Target, a LytR/AlgR family response regulator transcription factor from Emticicia: MTQINLNFKTSILPNEMMYFVAGINYTIIYYKNRTEIICVPLKKIEEKLQSYPFCRIHKSYLVNVNYMSDRKTRYLIEMTDNSILTISRRKTSAFKKFLKKNASVKALTKKRVINADYPAPESK

Starting antibody Fv: VH: EVKLEESGGGLVQPGGSMKLSCAASGFDIDDVFMDWVRQSPEKGLEWVAEIGDDFYNSAIHYAESVKGRFTVSRDDSKSSVYLQMNSLRAEDTGIYYCSGDDFEYWGQGTLVTVSA VL: QVVLTQSPGIMSASPGEKVTITCSASSSLQEMYWFQQKPGTSPKLWIYSDSNLISGVPARFRGSGSGTSYSLTISRMEAEDAATYYCQQLLYWPTTFGGGTKLEIK

A model of the two together, with the target as the first chain:
């Protein structure tokens, strides 16, 4: 597996990355057991990973579909670390097409859908 | 051109039953979620039910206010979605819309009036 | 479920005036969707996610906000903009709508 350079300091192995989260001026890299903050726009990371099984599901989220759990709802996905991430409406069609094309994740399209498990959190 | 057309509304007494139909054309309903949404002066727009596509194993969910009384179904060969409404109450009165592709497409609506 | 509170409920604006309609959420959201509805017609999706306009929506419309506070703005009111506007959230099940803001032309 070839390392991918995100900037001068940071290189990643794509199969070890779970997902990326955009902040205002930074991106958070979520590995299996640690995180790292880099000053690289999510769009640039997406471009560098376009040949790998990463899907842009939200303006703020780029996810490795191999780290999605088998639980998904109409509006949310769960990652293998139990993180809950939003699929934006305009990304839903592309997300479904991406999953149908990726043979390693085809089983996820037939798994249990748990829509009612994600109600609004209690407001404080 | 995408079109959704609801039918089957009308006047019904409390406790009665009614079945709404939604005929779709211009897109494939088995590729999208389909939703029922109702509108009344008292409650505004209120989501009622959803039925998913094959990607979501045709999952069905209901608003708590109608669960156990309403049944949504689909017939892909007729490009149609249905809402069977039983044990109707006055608060079920409203215009019922069929909506598709995550609320991108809407029908014209059919009026349901539940009154003694 | 997430309660969306729109303000004002009814307002009037003259042609050329700036209009701002607000939608407040009981829980933090990531996106807001806006619908336009004219009398005798069904709602039409108008603005989605931040400030993305649906194709064919006039450029004078803008959506904005984050967290629990969102707004729809019309930079210069036109007579054809008179309608009722609804906000909607899709993040948490079940999806919910605001109570609507009726916008009238003076």
């Amino acid at each position: 597996m070839t390392q991918i350079n995100l900037n001068f300091k940071t290189s990643i192995l794509p199969n070890e990355m779970m997902y990326f989260v955009a902040g205002i001026n930074y991106t958070i890299i979520y590995y299996k057991n640690r995180t790292e903050i880099i000053c690289v726009p999510l769009k640039k990371i997406e471009e560098k990973l376009q040949s790998y099984p990463f899907c842009r599901i939200h303006k703020s989220y780029l996810v490795n579909v191999n780290y999605m759990s088998d639980r998904k709802t109409r509006y949310l996905i769960e990652m293998t670390d139990n993180s809950i991430l939003t699929i934006s409406r305009r990304k839903t069609s592309a997300f479904k097409k991406f999953l149908k094309k990726n043979a390693s994740v085809k089983a996820l399209t037939k798994k249990r859908v748990i829509n009612a498990d994600y109600p609004a959190p209690e407001s404080k | 051109e995408v079109k959704l057309e609801e039918s089957g509304g009308g006047l019904v007494q409390p406790g009665g039953s009614m079945k709404l139909s939604c005929a779709a054309s211009g897109f494939d309903i088995d590729d999208v979620f389909m939703d029922w949404v109702r509108q009344s002066p008292e409650k505004g727009l209120e989501w009622v039910a959803e039925i998913g596509d094959d990607f979501y194993n045709s999952a069905i969910h209901y608003a708590e206010s109608v669960k156990g009384r309403f049944t949504v179904s689909r017939d892909d060969s007729k490009s149609s979605v249905y809402l069977q409404m039983n044990s109707l109450r006055a608060e079920d009165t409203g215009i019922y819309y069929c909506s598709g592709d995550d609320f991108e497409y809407w029908g014209q609506g059919t009026l349901v009036t539940v009154s003694a | 479920q997430v309660v969306l509170t729109q303000s004002p409920g009814i307002m009037s604006a003259s042609p050329g005036e700036k209009v701002t309609i607000t939608c407040s959420a009981s829980s933090s959201l990531q996106e807001m969707y806006w619908f336009q509805q004219k009398p005798g017609t069904s709602p039409k999706l108008w603005i989605y996610s931040d400030s993305n306009l649906i194709s064919g929506v006039p450029a004078r419309f803008r959506g904005s906000g984050s967290g629990t506070s969102y707004s729809l703005t019309i930079s210069r009111m036109e007579a054809e903009d008179a309608a009722t506007y609804y906000c909607q959230q899709l993040l948490y099940w079940p999806t919910t709508f605001g109570g609507g803001t009726k916008l009238e032309i003076k």

The site was rich in basic residues. Acidic heavy-chain side chains paired with target Arg74, Arg89, Lys96 and Lys110, while the light chain lay against target Tyr75, Leu76 and the Pro119 to Pro121 stretch. Binder residues are marked HC (heavy chain) or LC (light chain) and numbered sequentially along each chain. All structures and outcomes were computed, and none was measured by experiment.

The first variant was LC Glu31Lys + LC Leu90Phe. The CDR-L1 glutamate had hydrogen-bonded to target His58, and the CDR-L3 leucine had rested against target Tyr75. This variant was predicted to bind worse than the starting design. It gave no reliable pose. A lysine facing a basic surface or crowding by the ring could have been responsible.

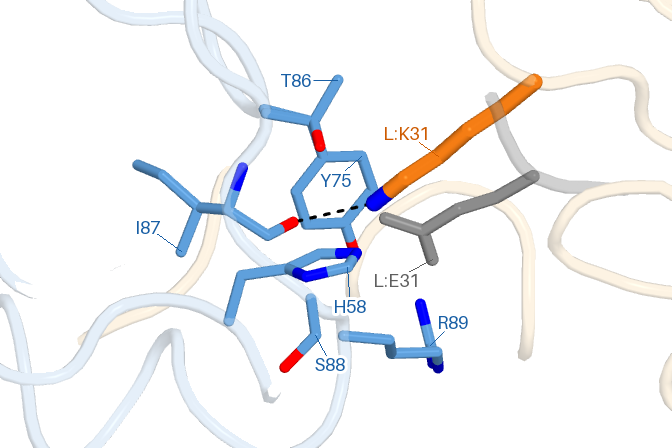
LC Glu31Lys near target His58, Thr86 and Arg89, with the old side chain gray, the new one orange and target residues blue. Throughout, dashed lines are the polar contacts of just the one model drawn; some don't hold up in repeat predictions, and the text doesn't count them.

HC Tyr56Lys replaced a CDR-H2 ring that had touched target Lys72, Arg74 and Val113. After this replacement, the predicted affinity was lower. The complex could not be placed with confidence, but repulsion between the new lysine and its basic neighbours was a plausible cause.

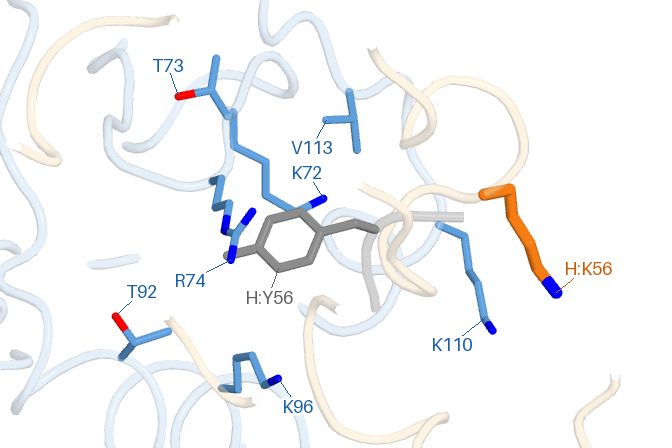
HC Tyr56Lys laid onto the earlier pose, beside target Lys72, Arg74 and Val113.

HC Tyr56Ser + LC Leu91Tyr removed the same ring and enlarged a CDR-L3 residue that had contacted target Leu76 and Thr86. Once both were made, the modelled interaction was undermined, and the starting design remained the current lead. No dependable structure emerged. Serine may have given up the ring's packing with nothing in return, although the LC replacement could also have contributed.

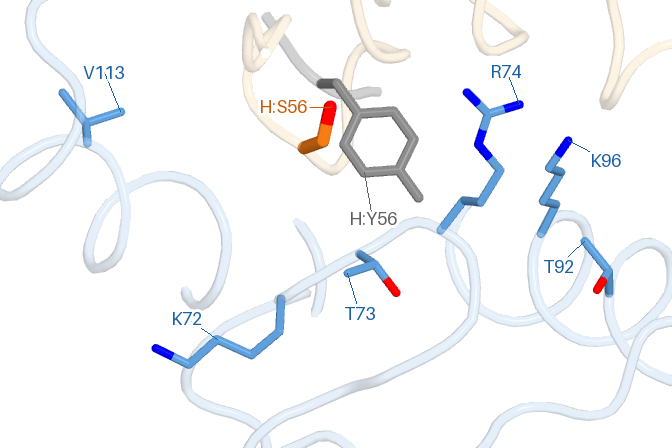
HC Tyr56Ser with target Lys72, Arg74 and Val113.

HC Phe33Tyr + HC Tyr56Asp added a hydroxyl to the CDR-H1 ring lying against target Arg74 and put an acid where the CDR-H2 tyrosine had met target Lys72, Arg74 and Val113. Following these replacements, predicted binding was enhanced, and the variant became the current lead. HC Tyr33 stayed against target Arg74, while HC Asp56 formed a salt bridge with target Arg71 and touched Ile114. Nearby, HC Phe55 exchanged target Lys72 for Lys100, and HC His61 hydrogen-bonded to the backbone of target Ile114. Better charge pairing seemed a likely reason, but neither replacement was tested alone.

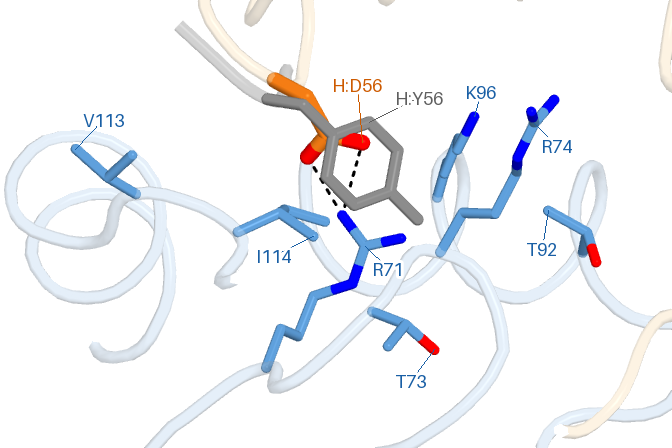
HC Tyr56Asp with target Arg71, Arg74 and Ile114.

LC Leu90Trp + LC Leu91Thr changed the adjacent leucines that had met target Tyr75 and Leu76. The variant was predicted to bind far worse than the current lead. Its pose was uncertain. The indole may have been too bulky, or threonine may have offered too little nonpolar surface.

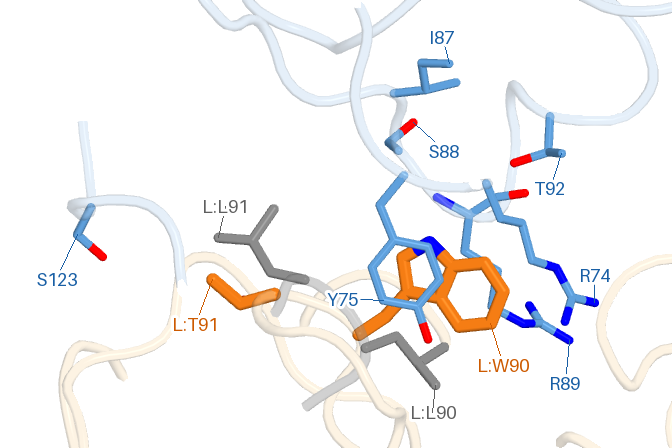
LC Leu90Trp + LC Leu91Thr near target Arg74, Tyr75 and Arg89.

LC Tyr33Asp replaced a CDR-L1 ring that had leaned on target Arg89. After the replacement, the computed affinity was about the same, and the current lead was kept. The aspartate still touched Arg89 and added a salt bridge, but the backbone hydrogen bond from HC Asp101 to that arginine disappeared. Gain and loss may have cancelled.

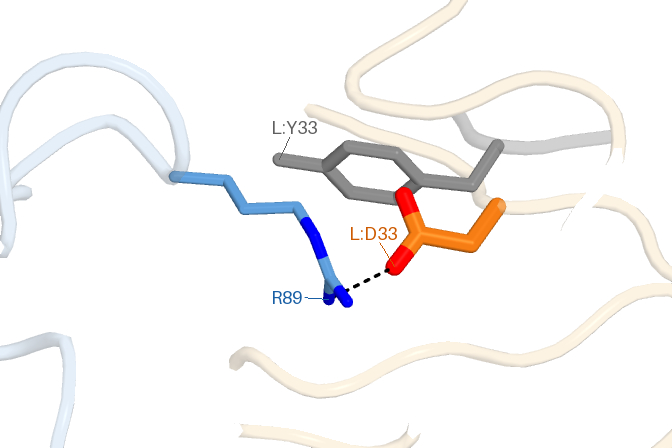
LC Tyr33Asp beside target Arg89.

LC Ser27Gln lengthened a CDR-L1 residue that had only grazed target Ala120 and Pro121. With glutamine in place, the predicted interaction was weakened. The new side chain found no lasting partner, and the pose moved. HC His61 and LC Trp93 reached target Tyr118, but HC His61 lost target Ile114 and LC Gln30 lost its hydrogen bond to target Tyr61. The cost appeared to come from this wider rearrangement.

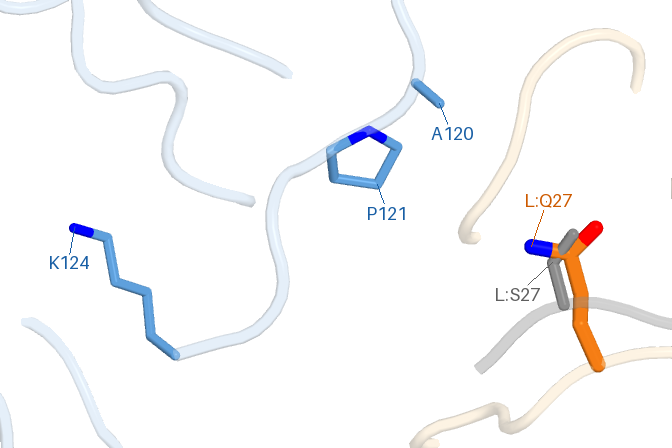
LC Ser27Gln with target Ala120, Pro121 and Lys124.

HC Asp56Asn neutralized the side chain that had paired with target Arg71 and touched Ile114. Following this replacement, modelled binding was reduced. No trustworthy pose was obtained. Because asparagine is nearly the same size as aspartate, the result suggested that the negative charge itself mattered.

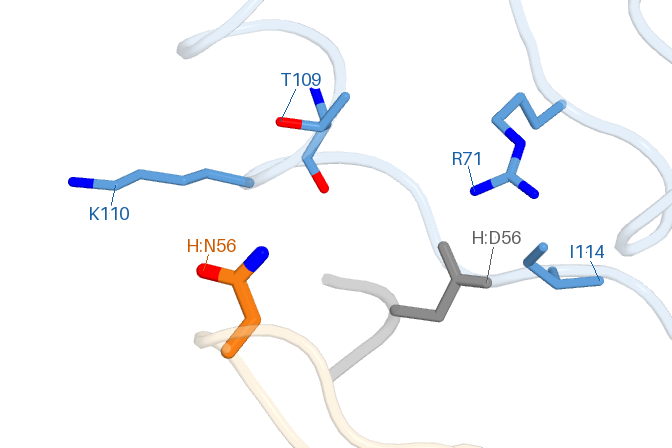
HC Asp56Asn laid onto the earlier pose, near target Arg71, Lys110 and Ile114.

HC Phe55Asn removed a CDR-H2 ring that had nestled among target Arg71, Lys96, Leu99, Lys100 and Thr109. The variant was expected to bind far worse. Its placement was unresolved, but a small amide probably could not replace the ring's packing against leucine and the long aliphatic stems of the basic residues.

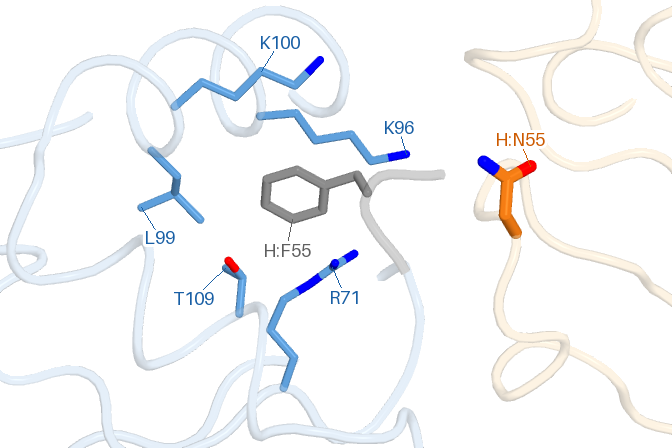
HC Phe55Asn laid onto the earlier pose, among target Arg71, Lys96, Leu99, Lys100 and Thr109.

LC Tyr33Glu + LC Tyr92Trp changed the ring beside target Arg89 and a CDR-L3 ring that had covered target Leu76 and Pro119 to Pro121. After both replacements, the predicted affinity was essentially unchanged, and neither was carried forward. LC Glu33 only brushed the arginine. LC Trp92 kept the old contacts and extended to target Tyr118, while LC Trp93 gained a hydrogen bond to the backbone of target Ala116. Broader packing in one place may have offset its loss in the other.

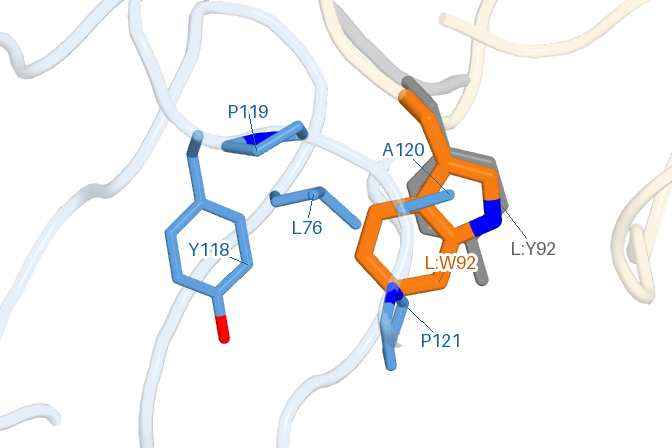
LC Tyr92Trp with target Leu76 and Tyr118 to Pro121.

HC Asp102Trp + LC Trp93Met came next. The CDR-H3 aspartate had formed a salt bridge with target Arg74 and hydrogen bonds to Tyr75 and Arg89, and the CDR-L3 tryptophan had touched target Ala116. Once both were replaced, the computed interaction was preserved at about the level of the current lead, which stayed. HC Trp102 lay against target Tyr75, Ser88 and Arg89, and LC Met93 bonded backbone to backbone with target Tyr118. These contacts perhaps compensated for the lost polar ones, which included the bond from LC Glu31 to target His58.

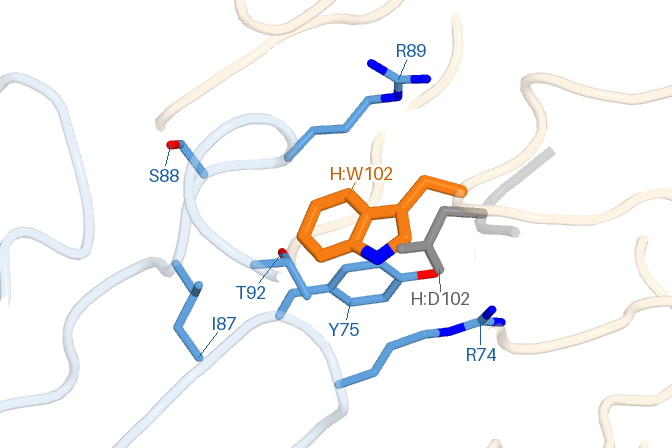
HC Asp102Trp with target Arg74, Tyr75, Ser88 and Arg89.

HC Phe55His put a smaller, polar ring in place of the one surrounded by target Leu99, Thr109 and their basic neighbours. Following the replacement, predicted binding was greatly reduced. There was no reliable pose to inspect. Taken with the asparagine result, this implied that the position needed hydrophobic bulk and that aromaticity alone was insufficient.

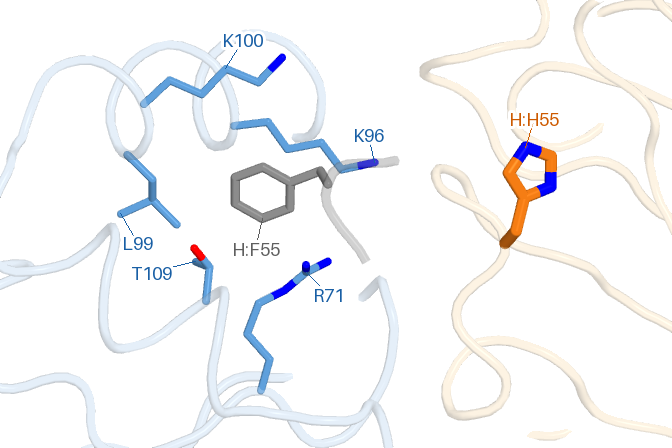
HC Phe55His laid onto the earlier pose, near target Arg71, Lys96 and Leu99.

LC Leu90Glu introduced a charge where leucine had rested on target Tyr75. This variant was predicted to bind far worse. Although its structure was uncertain, the cost of burying a carboxylate at a nonpolar contact offered an explanation. The basic site apparently did not welcome acids everywhere.

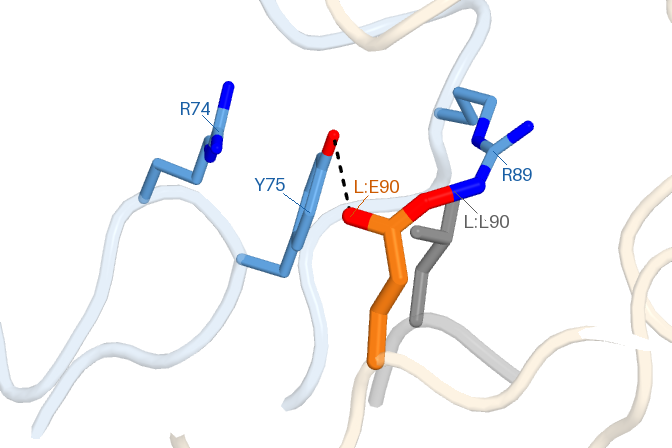
LC Leu90Glu with target Arg74, Tyr75 and Arg89.

LC Trp93His shrank the CDR-L3 ring that had touched target Ala116. After this replacement, the predicted affinity was higher, and the variant became the current lead. The histidine contacted target Thr73, Asp117 and Tyr118, and hydrogen-bonded to the Tyr118 backbone through both its side chain and its own backbone. Target Asp117 also gained a hydrogen bond from HC His61 and a salt bridge from HC Lys67, both framework residues. Some packing was lost elsewhere, but the smaller, polar ring probably let this target loop settle against both chains.

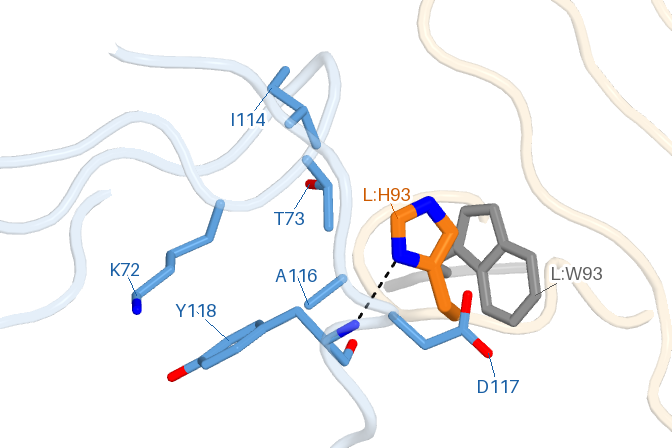
LC Trp93His with target Thr73, Ala116, Asp117 and Tyr118.

LC Leu91Phe enlarged a residue that had touched target Leu76 and made a backbone hydrogen bond to target Thr73. Once it was made, the modelled interaction was strengthened, and this variant took over as the current lead. Phenylalanine kept those contacts and also reached target Tyr75, while LC Gln30 traded its hydrogen bond to target Thr86 for contact with Leu76. Fuller coverage of the hydrophobic patch was the likely benefit. The earlier tyrosine here had carried an extra hydroxyl and come with HC Tyr56Ser, so it had not ruled out a ring.

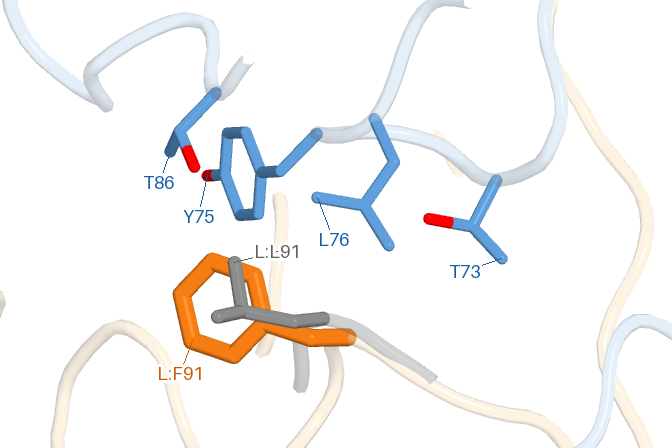
LC Leu91Phe with target Thr73, Tyr75, Leu76 and Thr86.

LC Gln30Leu removed the amide from a CDR-L1 residue lying against target Leu76 and Thr86. Following this replacement, computed binding was sharply reduced. The variant could not be positioned reliably, and the old contacts did not explain the loss, since leucine might have been expected to pack there too.

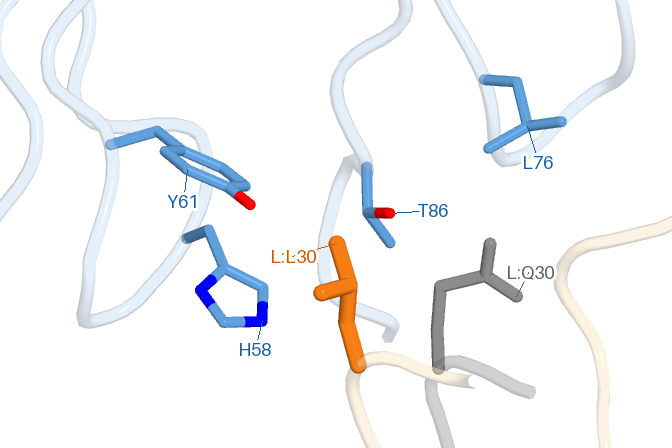
LC Gln30Leu with target His58, Tyr61, Leu76 and Thr86.

HC Asp102Phe + LC Leu90Trp replaced the aspartate bonded to target Arg74, Tyr75 and Arg89, along with the leucine beside that same tyrosine. The variant was predicted to bind far worse and was not retained. No clear pose emerged. Tryptophan at LC 90 had appeared in another large loss, whereas a ring at HC 102 had been tolerated in a different pairing. That pointed toward the LC replacement without isolating it.

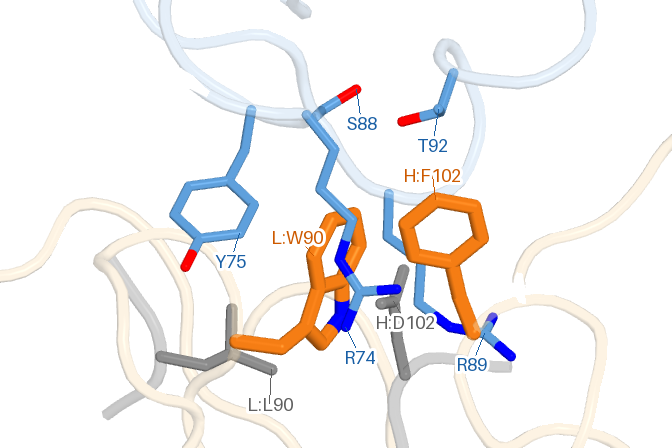
HC Asp102Phe + LC Leu90Trp near target Arg74, Tyr75 and Arg89.

The best design overall carried HC Phe33Tyr + HC Tyr56Asp + LC Leu91Phe + LC Trp93His. It was predicted to bind far better than the start, with a confidently modelled interface.

Final Fv: VH: EVKLEESGGGLVQPGGSMKLSCAASGFDIDDVYMDWVRQSPEKGLEWVAEIGDDFDNSAIHYAESVKGRFTVSRDDSKSSVYLQMNSLRAEDTGIYYCSGDDFEYWGQGTLVTVSA VL: QVVLTQSPGIMSASPGEKVTITCSASSSLQEMYWFQQKPGTSPKLWIYSDSNLISGVPARFRGSGSGTSYSLTISRMEAEDAATYYCQQLFYHPTTFGGGTKLEIK

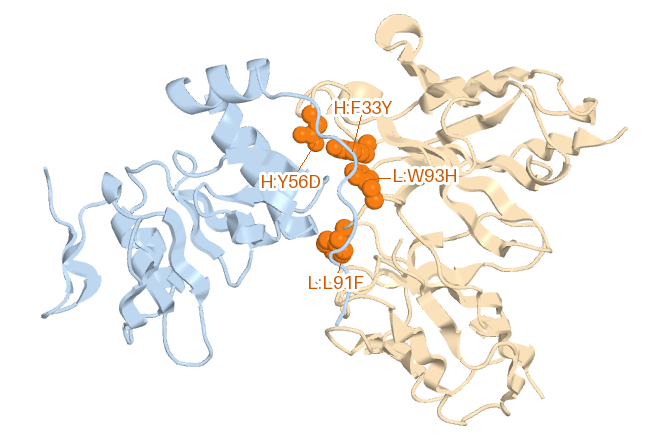
The whole final complex, with the target pale blue, the binder pale orange and the side chains that differ from the start as orange spheres.

The predictions favored acids placed directly opposite the target's basic residues. HC Asp35, Glu50 and Asp102 met target Arg74, which also lay against HC Tyr33. HC Asp53 paired with target Lys96, HC Glu104 with target Arg89, and HC Asp56 with target Arg71, where the charge appeared to matter. They also favored hydrophobic side chains of suitable size: phenylalanine at HC 55 against target Phe95 and Leu99, and leucine at LC 90 with phenylalanine at LC 91 over target Tyr75 and Leu76. The target loop from Asp117 to Pro121 was best served by histidine at LC 93 and a large aromatic at LC 92. LC 33 tolerated acids, and HC 102 tolerated tryptophan in one pairing, without net gain.

The replacements to avoid, by these predictions, were polar residues at HC 55, lysine or asparagine at HC 56, glutamate and probably large rings at LC 90, leucine at LC 30, and glutamine at LC 27.